# Designing a minibinder against a Pseudoalteromonas DUF6795 domain-containing protein

Target sequence: MFGFFNKQDVTLSLPVKGRLLNNGEPQQGVKVTRELIYGDTYIDEAISDNNGYFYFDNKTIRSSKPSSMFFNSSLLQSIYIENKKDEDSILWYTTIQFTEEQALMSDILNNFECELSEEARTYDIPIKNTGQFYTVYTRCNTNLLN

Starting binder: DRDDEFLDLVDEIIDIIRELKRSGRKEEAKELLSFLKQIGGEYARKYKSERVYKVVFEKTKKL

Here is the predicted structure of the unmutated complex.
Amino acid sequence: MFGFFNKQDVTLSLPVKGRLLNNGEPQQGVKVTRELIYGDTYIDEAISDNNGYFYFDNKTIRSSKPSSMFFNSSLLQSIYIENKKDEDSILWYTTIQFTEEQALMSDILNNFECELSEEARTYDIPIKNTGQFYTVYTRCNTNLLN
Amino acid sequence: DRDDEFLDLVDEIIDIIRELKRSGRKEEAKELLSFLKQIGGEYARKYKSERVYKVVFEKTKKL
């Protein structure tokens, strides 16, 4: 028995409530892409509103991959914009090996304020009860990552 | 250096992706691109390399 018939819900991303700023000014009409890779690739897009806000829903799939002895892939999460100039603007880029432990990211993603004039940096987010960390590369909501 | 060696591997995989696209093997190219993004993210997380995060994202965005 290899668990091929044992499907379960896998959360690929919590909801995102974000805001795009450039030197404090809201950025309207910007396409934001969320790309999630968990064996397969899942892509959706949002467009920032007049106040710079953009939204992504929770993304959950039914998958037998967690039960498979032959699947050994982490969850990749990335959120980015297409920069109109010479710069790409990544907002969020990480890999997660334990999809059940995403709850610590909820406070960050629910108030996902991204200042495009700032560079993305690496932060460690502790994983509850493990002594381990997620490392994220982000330019967003850094006050919660202090 | 370790990042340079990894990024050389990234470039080799990118060349394969481009060849798959040129030969009309689009689904295989998509699968390999997803794999490249995953190993890039895993490497950058393991070694806390902001450089690799940035370079892999930039190189794969345009494929």

All structures and effects on binding are computational predictions, not measurements.

## The target's D88 loop and the strands of the site

Q: What does F57H, in binder helix 3, do?

A: It is predicted to boost binding greatly and gives the new incumbent, the design that later rounds build on. Histidine keeps phenylalanine's contacts with target Y80 and I90, leaves Y93, and hydrogen-bonds to D88. Binder E58 also bonds to that aspartate's backbone. This polar anchoring probably outweighs binder K61's lost salt bridge to target E82.

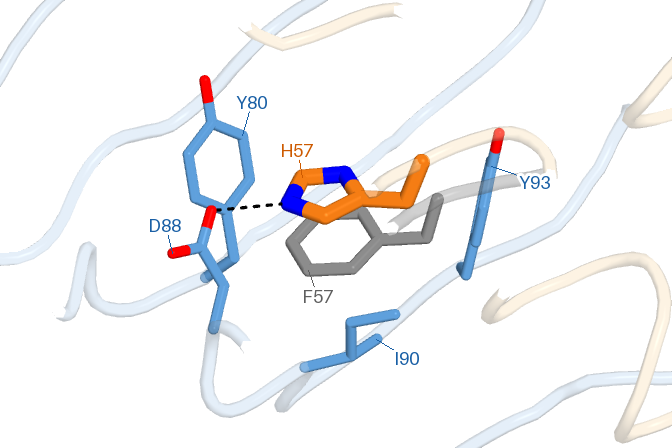
F57H with target Y80, D88, I90 and Y93, showing the old side chain in gray, the new in orange and the target's residues in blue. Each close-up shows one of several predicted models, with close polar atoms joined by dashes; only those that persist from model to model count as bonds in the text.

Q: How does Q38R+K61E, spanning helices 2 and 3, fare?

A: The variant is predicted to bind much worse and cannot be placed reliably. Binder Q38 had bonded to the backbone of target S74, and binder K61 had paired with target D88. Charge reversal beside an aspartate is a plausible cause, but neither change is isolated.

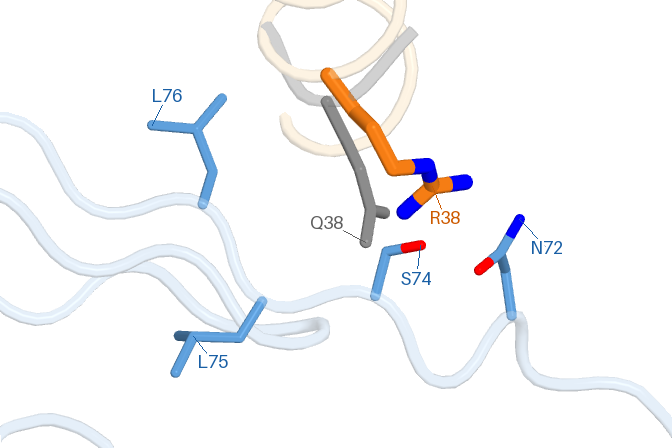
Q38R with target N72, S74, L75 and L76.

Q: What about G41S+K48Y, in helix 2 and the following loop?

A: Predicted binding diminishes sharply. Serine meets target L76 and Y93, where glycine only grazed L76 and T95. Tyrosine lies against target T122, D124 and T135, replacing the D124 salt bridge with a hydrogen bond. The lost charge pair or a hydroxyl in greasy surroundings could be responsible.

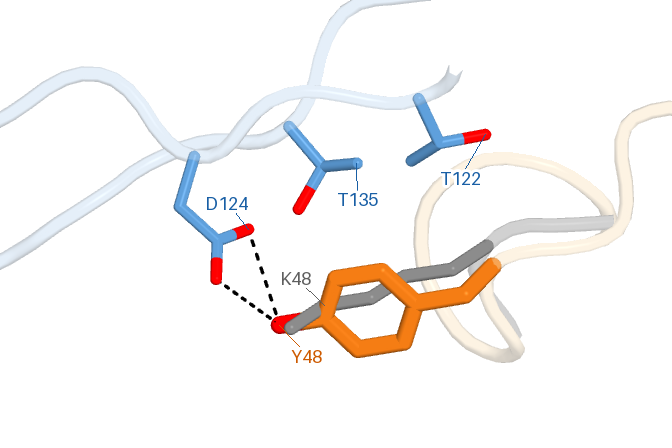
K48Y with target T122, D124 and T135.

Q: What follows from R45S in helix 2?

A: It is predicted to bind far worse. Arginine bonded to the backbone of target T95 and rested against T95 and T135. Serine hardly reaches either, suggesting that length matters here.

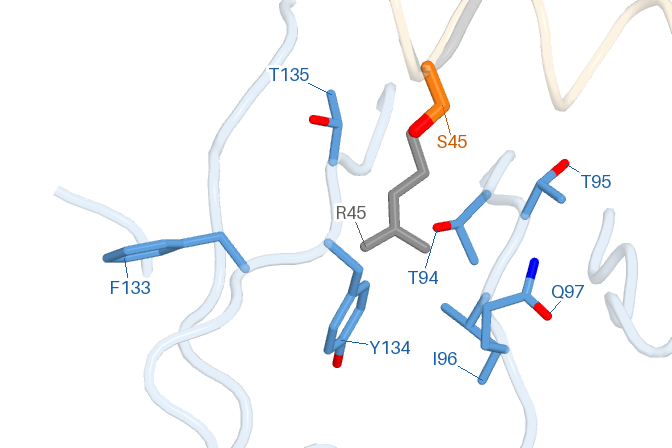
R45S with target T94, T95 and T135.

Q: How does K61R, near the end of helix 3, compare?

A: Predicted binding is about the same, so the incumbent stays. Arginine adds a bond to the backbone of target N83 and preserves the D88 salt bridge, which either positive side chain can supply.

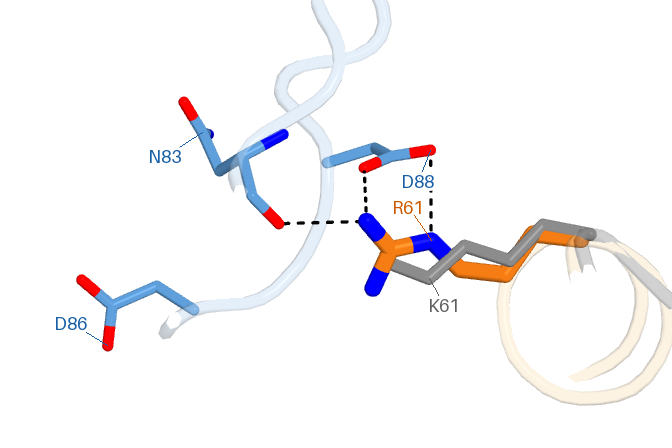
K61R with target N83, D86 and D88.

Q: What happens with H57R?

A: This change is predicted to diminish binding greatly. Arginine forms a salt bridge with target D88, but binder E50 and Y53 no longer nestle against target T122. Histidine's compact ring may let helix 3 sit better.

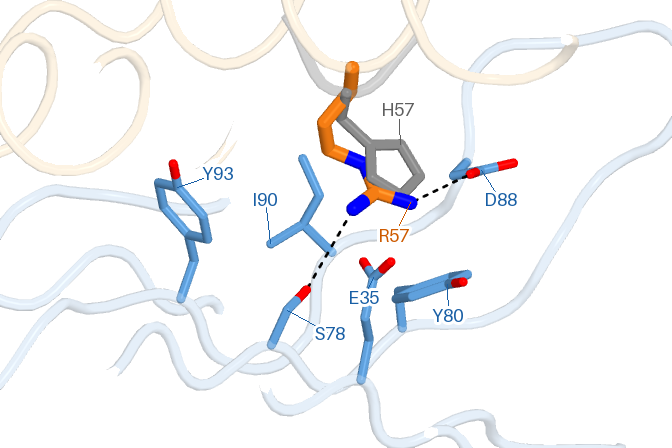
H57R with target Y80, D88, I90 and Y93.

Q: And E58D, next along the helix?

A: The design is predicted to bind much worse. Glutamate touched target E87 and bonded to the D88 backbone. The shorter aspartate loses these contacts yet remains near both acids, probably leaving repulsion without compensation.

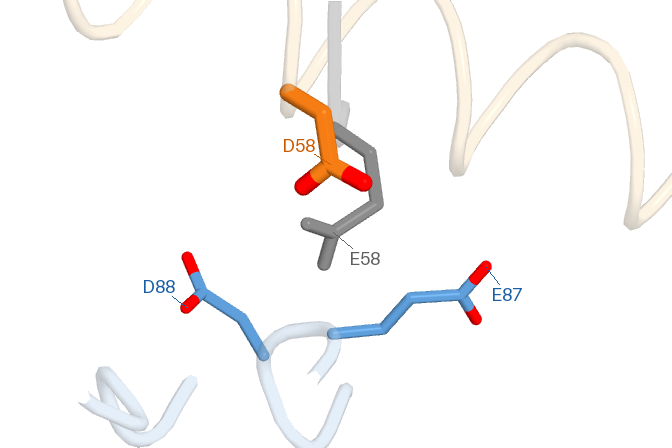
E58D with target E87 and D88.

## The face around target Y93 and Y137, and its flanks

Q: What does G41V+Y53F do across helices 2 and 3?

A: The pair is predicted to boost binding and becomes the incumbent. Valine fills space against target L76, Y93, T94 and T95, while phenylalanine retains tyrosine's contacts with target Y93, T122 and Y137. Binder H57 also gains a hydrogen bond to target Y93. Fuller packing may explain the gain, though neither change is tested alone.

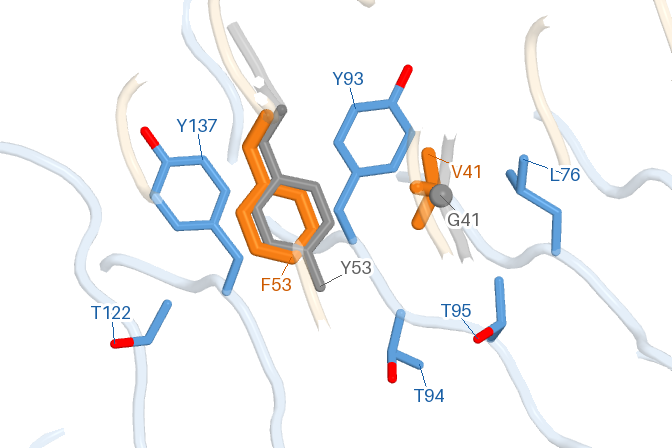
G41V+Y53F with target L76, Y93, T95, T122 and Y137.

Q: How does E50S+H57K, both in helix 3, turn out?

A: It is predicted to bind far worse, with no dependable bound arrangement. Binder E50 had engaged target R121, T122 and Y137, and binder H57 had bonded to target D88 and Y93. Disturbing either anchor might unseat the helix.

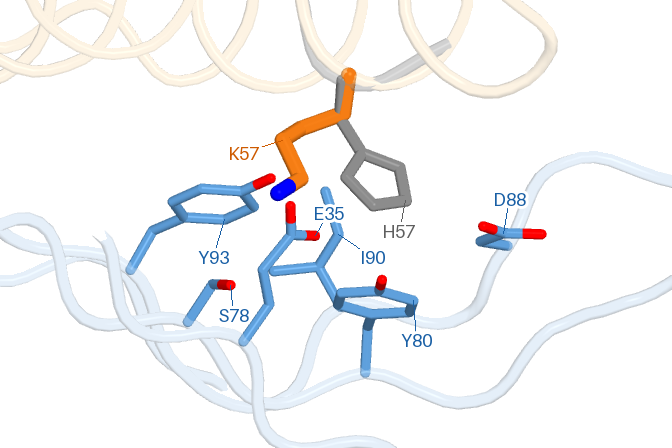
H57K, laid onto the earlier design's pose, with target Y80, D88, I90 and Y93.

Q: What comes of S34I+Q38L+K61R?

A: This design is predicted to bind better and takes over as incumbent. In helix 2, isoleucine trades a hydrogen bond to target T41 for contact with I37 and D40, and leucine trades bonds to target S74 for packing against S74 and L76. Arginine reaches target Y80 and pairs with E82 as well as D88. K61R alone was neutral earlier, which hints at a role for the nonpolar changes, although the background now differs.

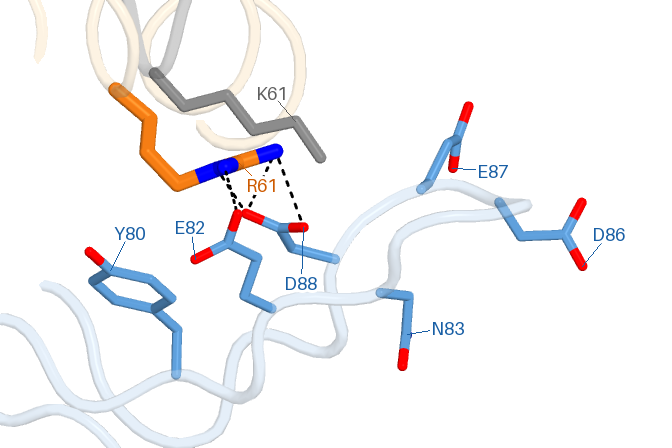
K61R with target Y80, E82 and D88.

Q: What is the effect of E50H+E58A?

A: Together they are predicted to diminish binding. Histidine keeps the bond to the target's T122 backbone but loses the R121 salt bridge. Alanine gives up the bond to target D88, and binder H57 lets go of that residue too. Either loss could matter.

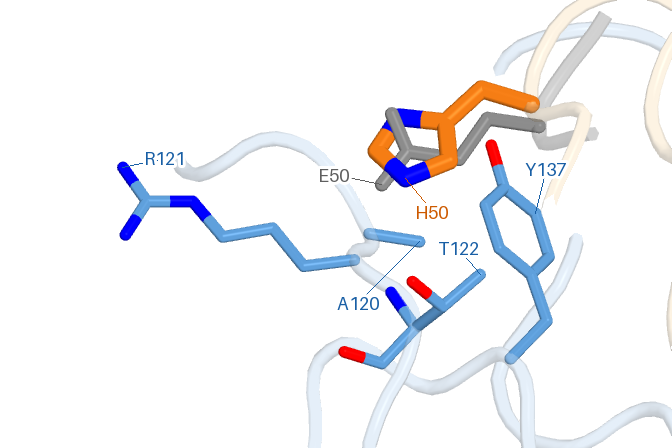
E50H with target R121, T122 and Y137.

Q: Where does I34L+E50D+F53M lead?

A: The variant is predicted to bind much worse. Leucine loses target D40, aspartate loses the target's R121 salt bridge and Y137 contact, and methionine loses target T122. Similar chemistry apparently cannot replace shape and reach, though the blame cannot be divided.

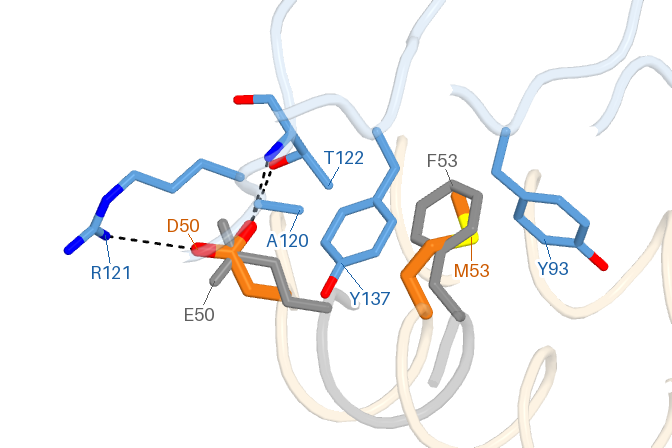
E50D+F53M with target Y93, R121, T122 and Y137.

## Around target T95, and the binder's periphery

Q: How does R45H+R61N fare?

A: Predicted binding drops steeply, and the binder's placement becomes uncertain. Binder R45 had bonded to target T95, and binder R61 had paired with target E82 and D88. The shorter, largely uncharged replacements may fail to sustain these links.

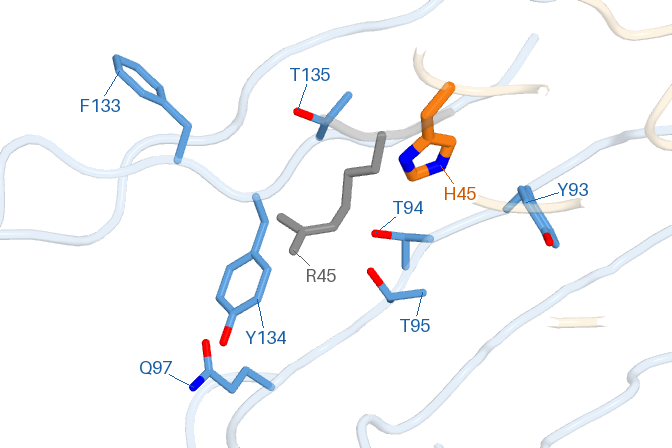
R45H with target T94, T95 and T135.

Q: What about R45Q?

A: It is predicted to bind about equally well, and the incumbent keeps arginine. Glutamine hydrogen-bonds to target T94, T95 and T135. Alongside the serine result, this suggests that reach and hydrogen bonding matter more than charge.

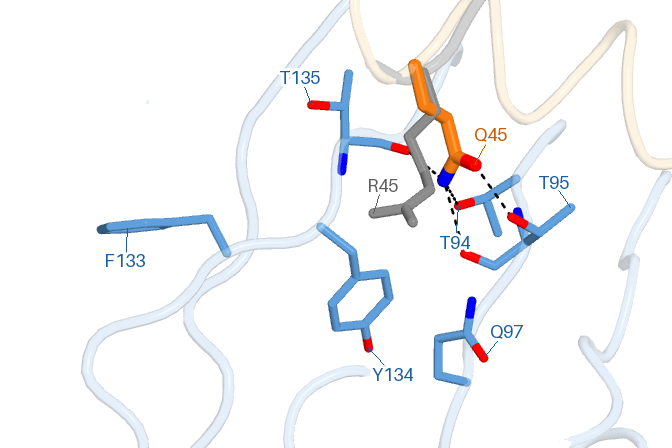
R45Q with target T94, T95 and T135.

Q: What does D1S do at the binder's N-terminus?

A: Predicted binding is essentially unchanged, and the change is not kept. Neither residue makes lasting contact with the target.

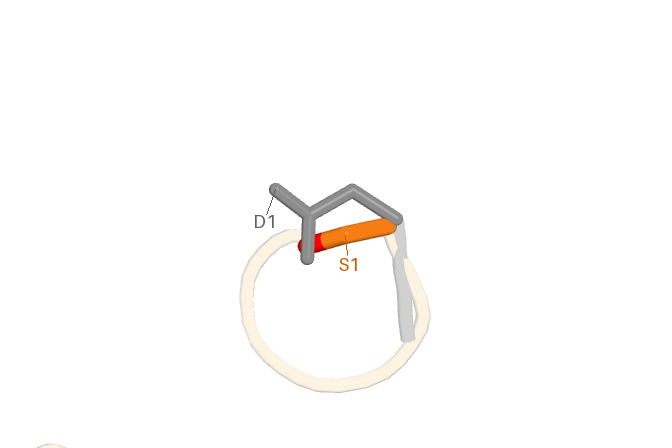
D1S, with no target residue near enough to draw.

Q: What happens with E42Y+F53L?

A: The pair is predicted to diminish binding greatly, and no trustworthy pose emerges. Binder E42, in helix 2, had bonded to target S74, while binder F53 lay against target Y93, T122 and Y137. Added bulk at 42 or the missing ring at 53 could be the cause.

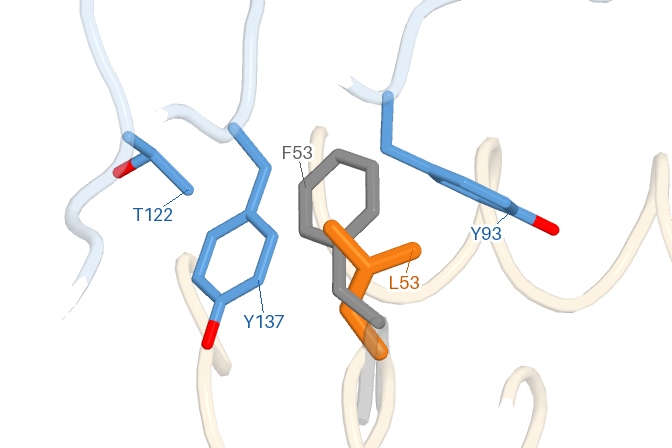
F53L with target Y93, T122 and Y137.

## The target's L76 patch and the surface facing helix 3

Q: How does L38F compare?

A: It is predicted to bind much like the incumbent, which stays. The ring adds contacts with target I37, L75 and T95, but binder E42 loses its bond to target S74, among other losses. These may cancel out.

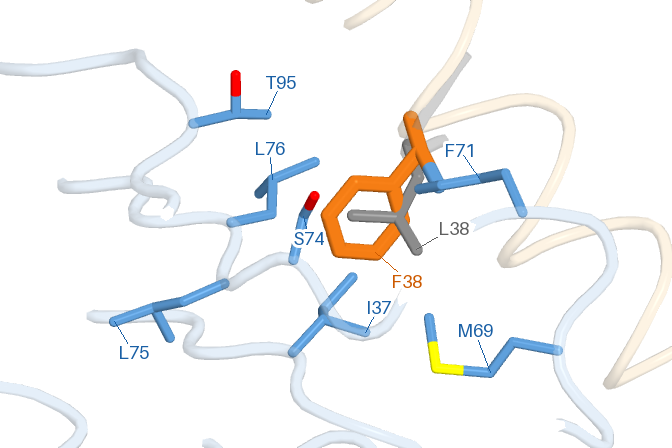
L38F with target I37, S74, L75, L76 and T95.

Q: And L38I?

A: Predicted binding holds steady, and leucine is retained. Isoleucine leaves target S74 but still meets L76, as leucine and phenylalanine do, so that nonpolar contact may be enough.

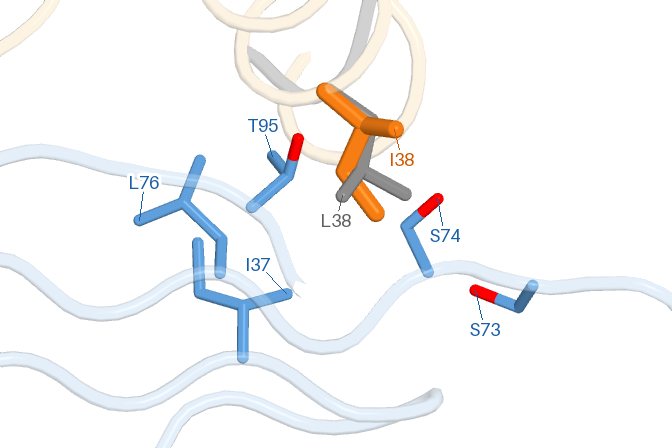
L38I with target I37, S74, L76 and T95.

Q: What does F53L+E58L do in helix 3?

A: It is predicted to bind far worse. Binder L53 keeps target Y93 and Y137 but loses T122. Binder L58 touches target D86 and D88, but its side chain cannot make glutamate's hydrogen bond. Either loss may contribute.

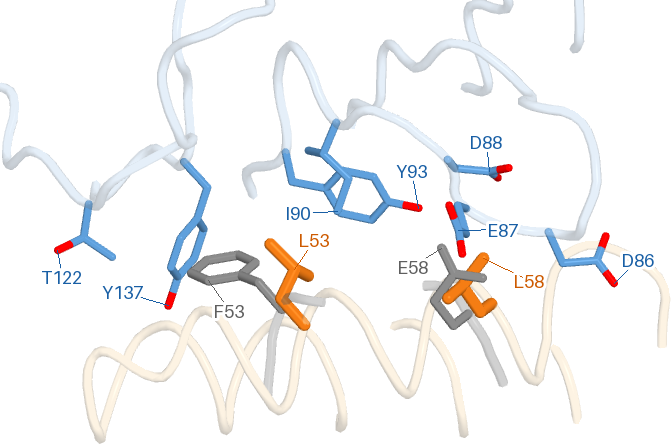
F53L+E58L with target D86, D88, Y93, T122 and Y137.

## The whole interface

The best design overall carries S34I+Q38L+G41V+Y53F+F57H+K61R and is predicted to bind far better than the start.

Final binder: DRDDEFLDLVDEIIDIIRELKRSGRKEEAKELLIFLKLIGVEYARKYKSERVFKVVHEKTRKL

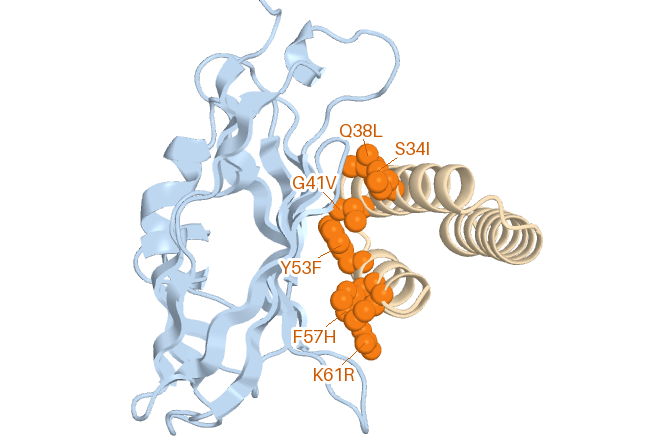
The final complex, with the target pale blue, the binder pale orange and side chains that differ from the start as orange spheres.

At the target's acidic D88 loop, the predictions favor well-placed hydrogen bonds: histidine at binder position 57 over phenylalanine or arginine, and glutamate at 58 over aspartate. Lysine or arginine serves at 61. Facing target T95 and T135, binder position 45 suits a long hydrogen-bonding side chain, arginine or glutamine.

Along the target's I37, L76, Y93 and Y137, they favor nonpolar binder residues: isoleucine at 34, valine at 41, an aromatic ring at 53, and leucine, isoleucine or phenylalanine at 38. They also favor keeping binder K48 and E50 opposite target D124 and R121. Apart from the tolerance at 38, these preferences rest on combined changes and are less certain.

The predictions argue against short side chains at binder positions 45 and 58 and, more tentatively, against removing the ring at 53 or the positive charge at 61.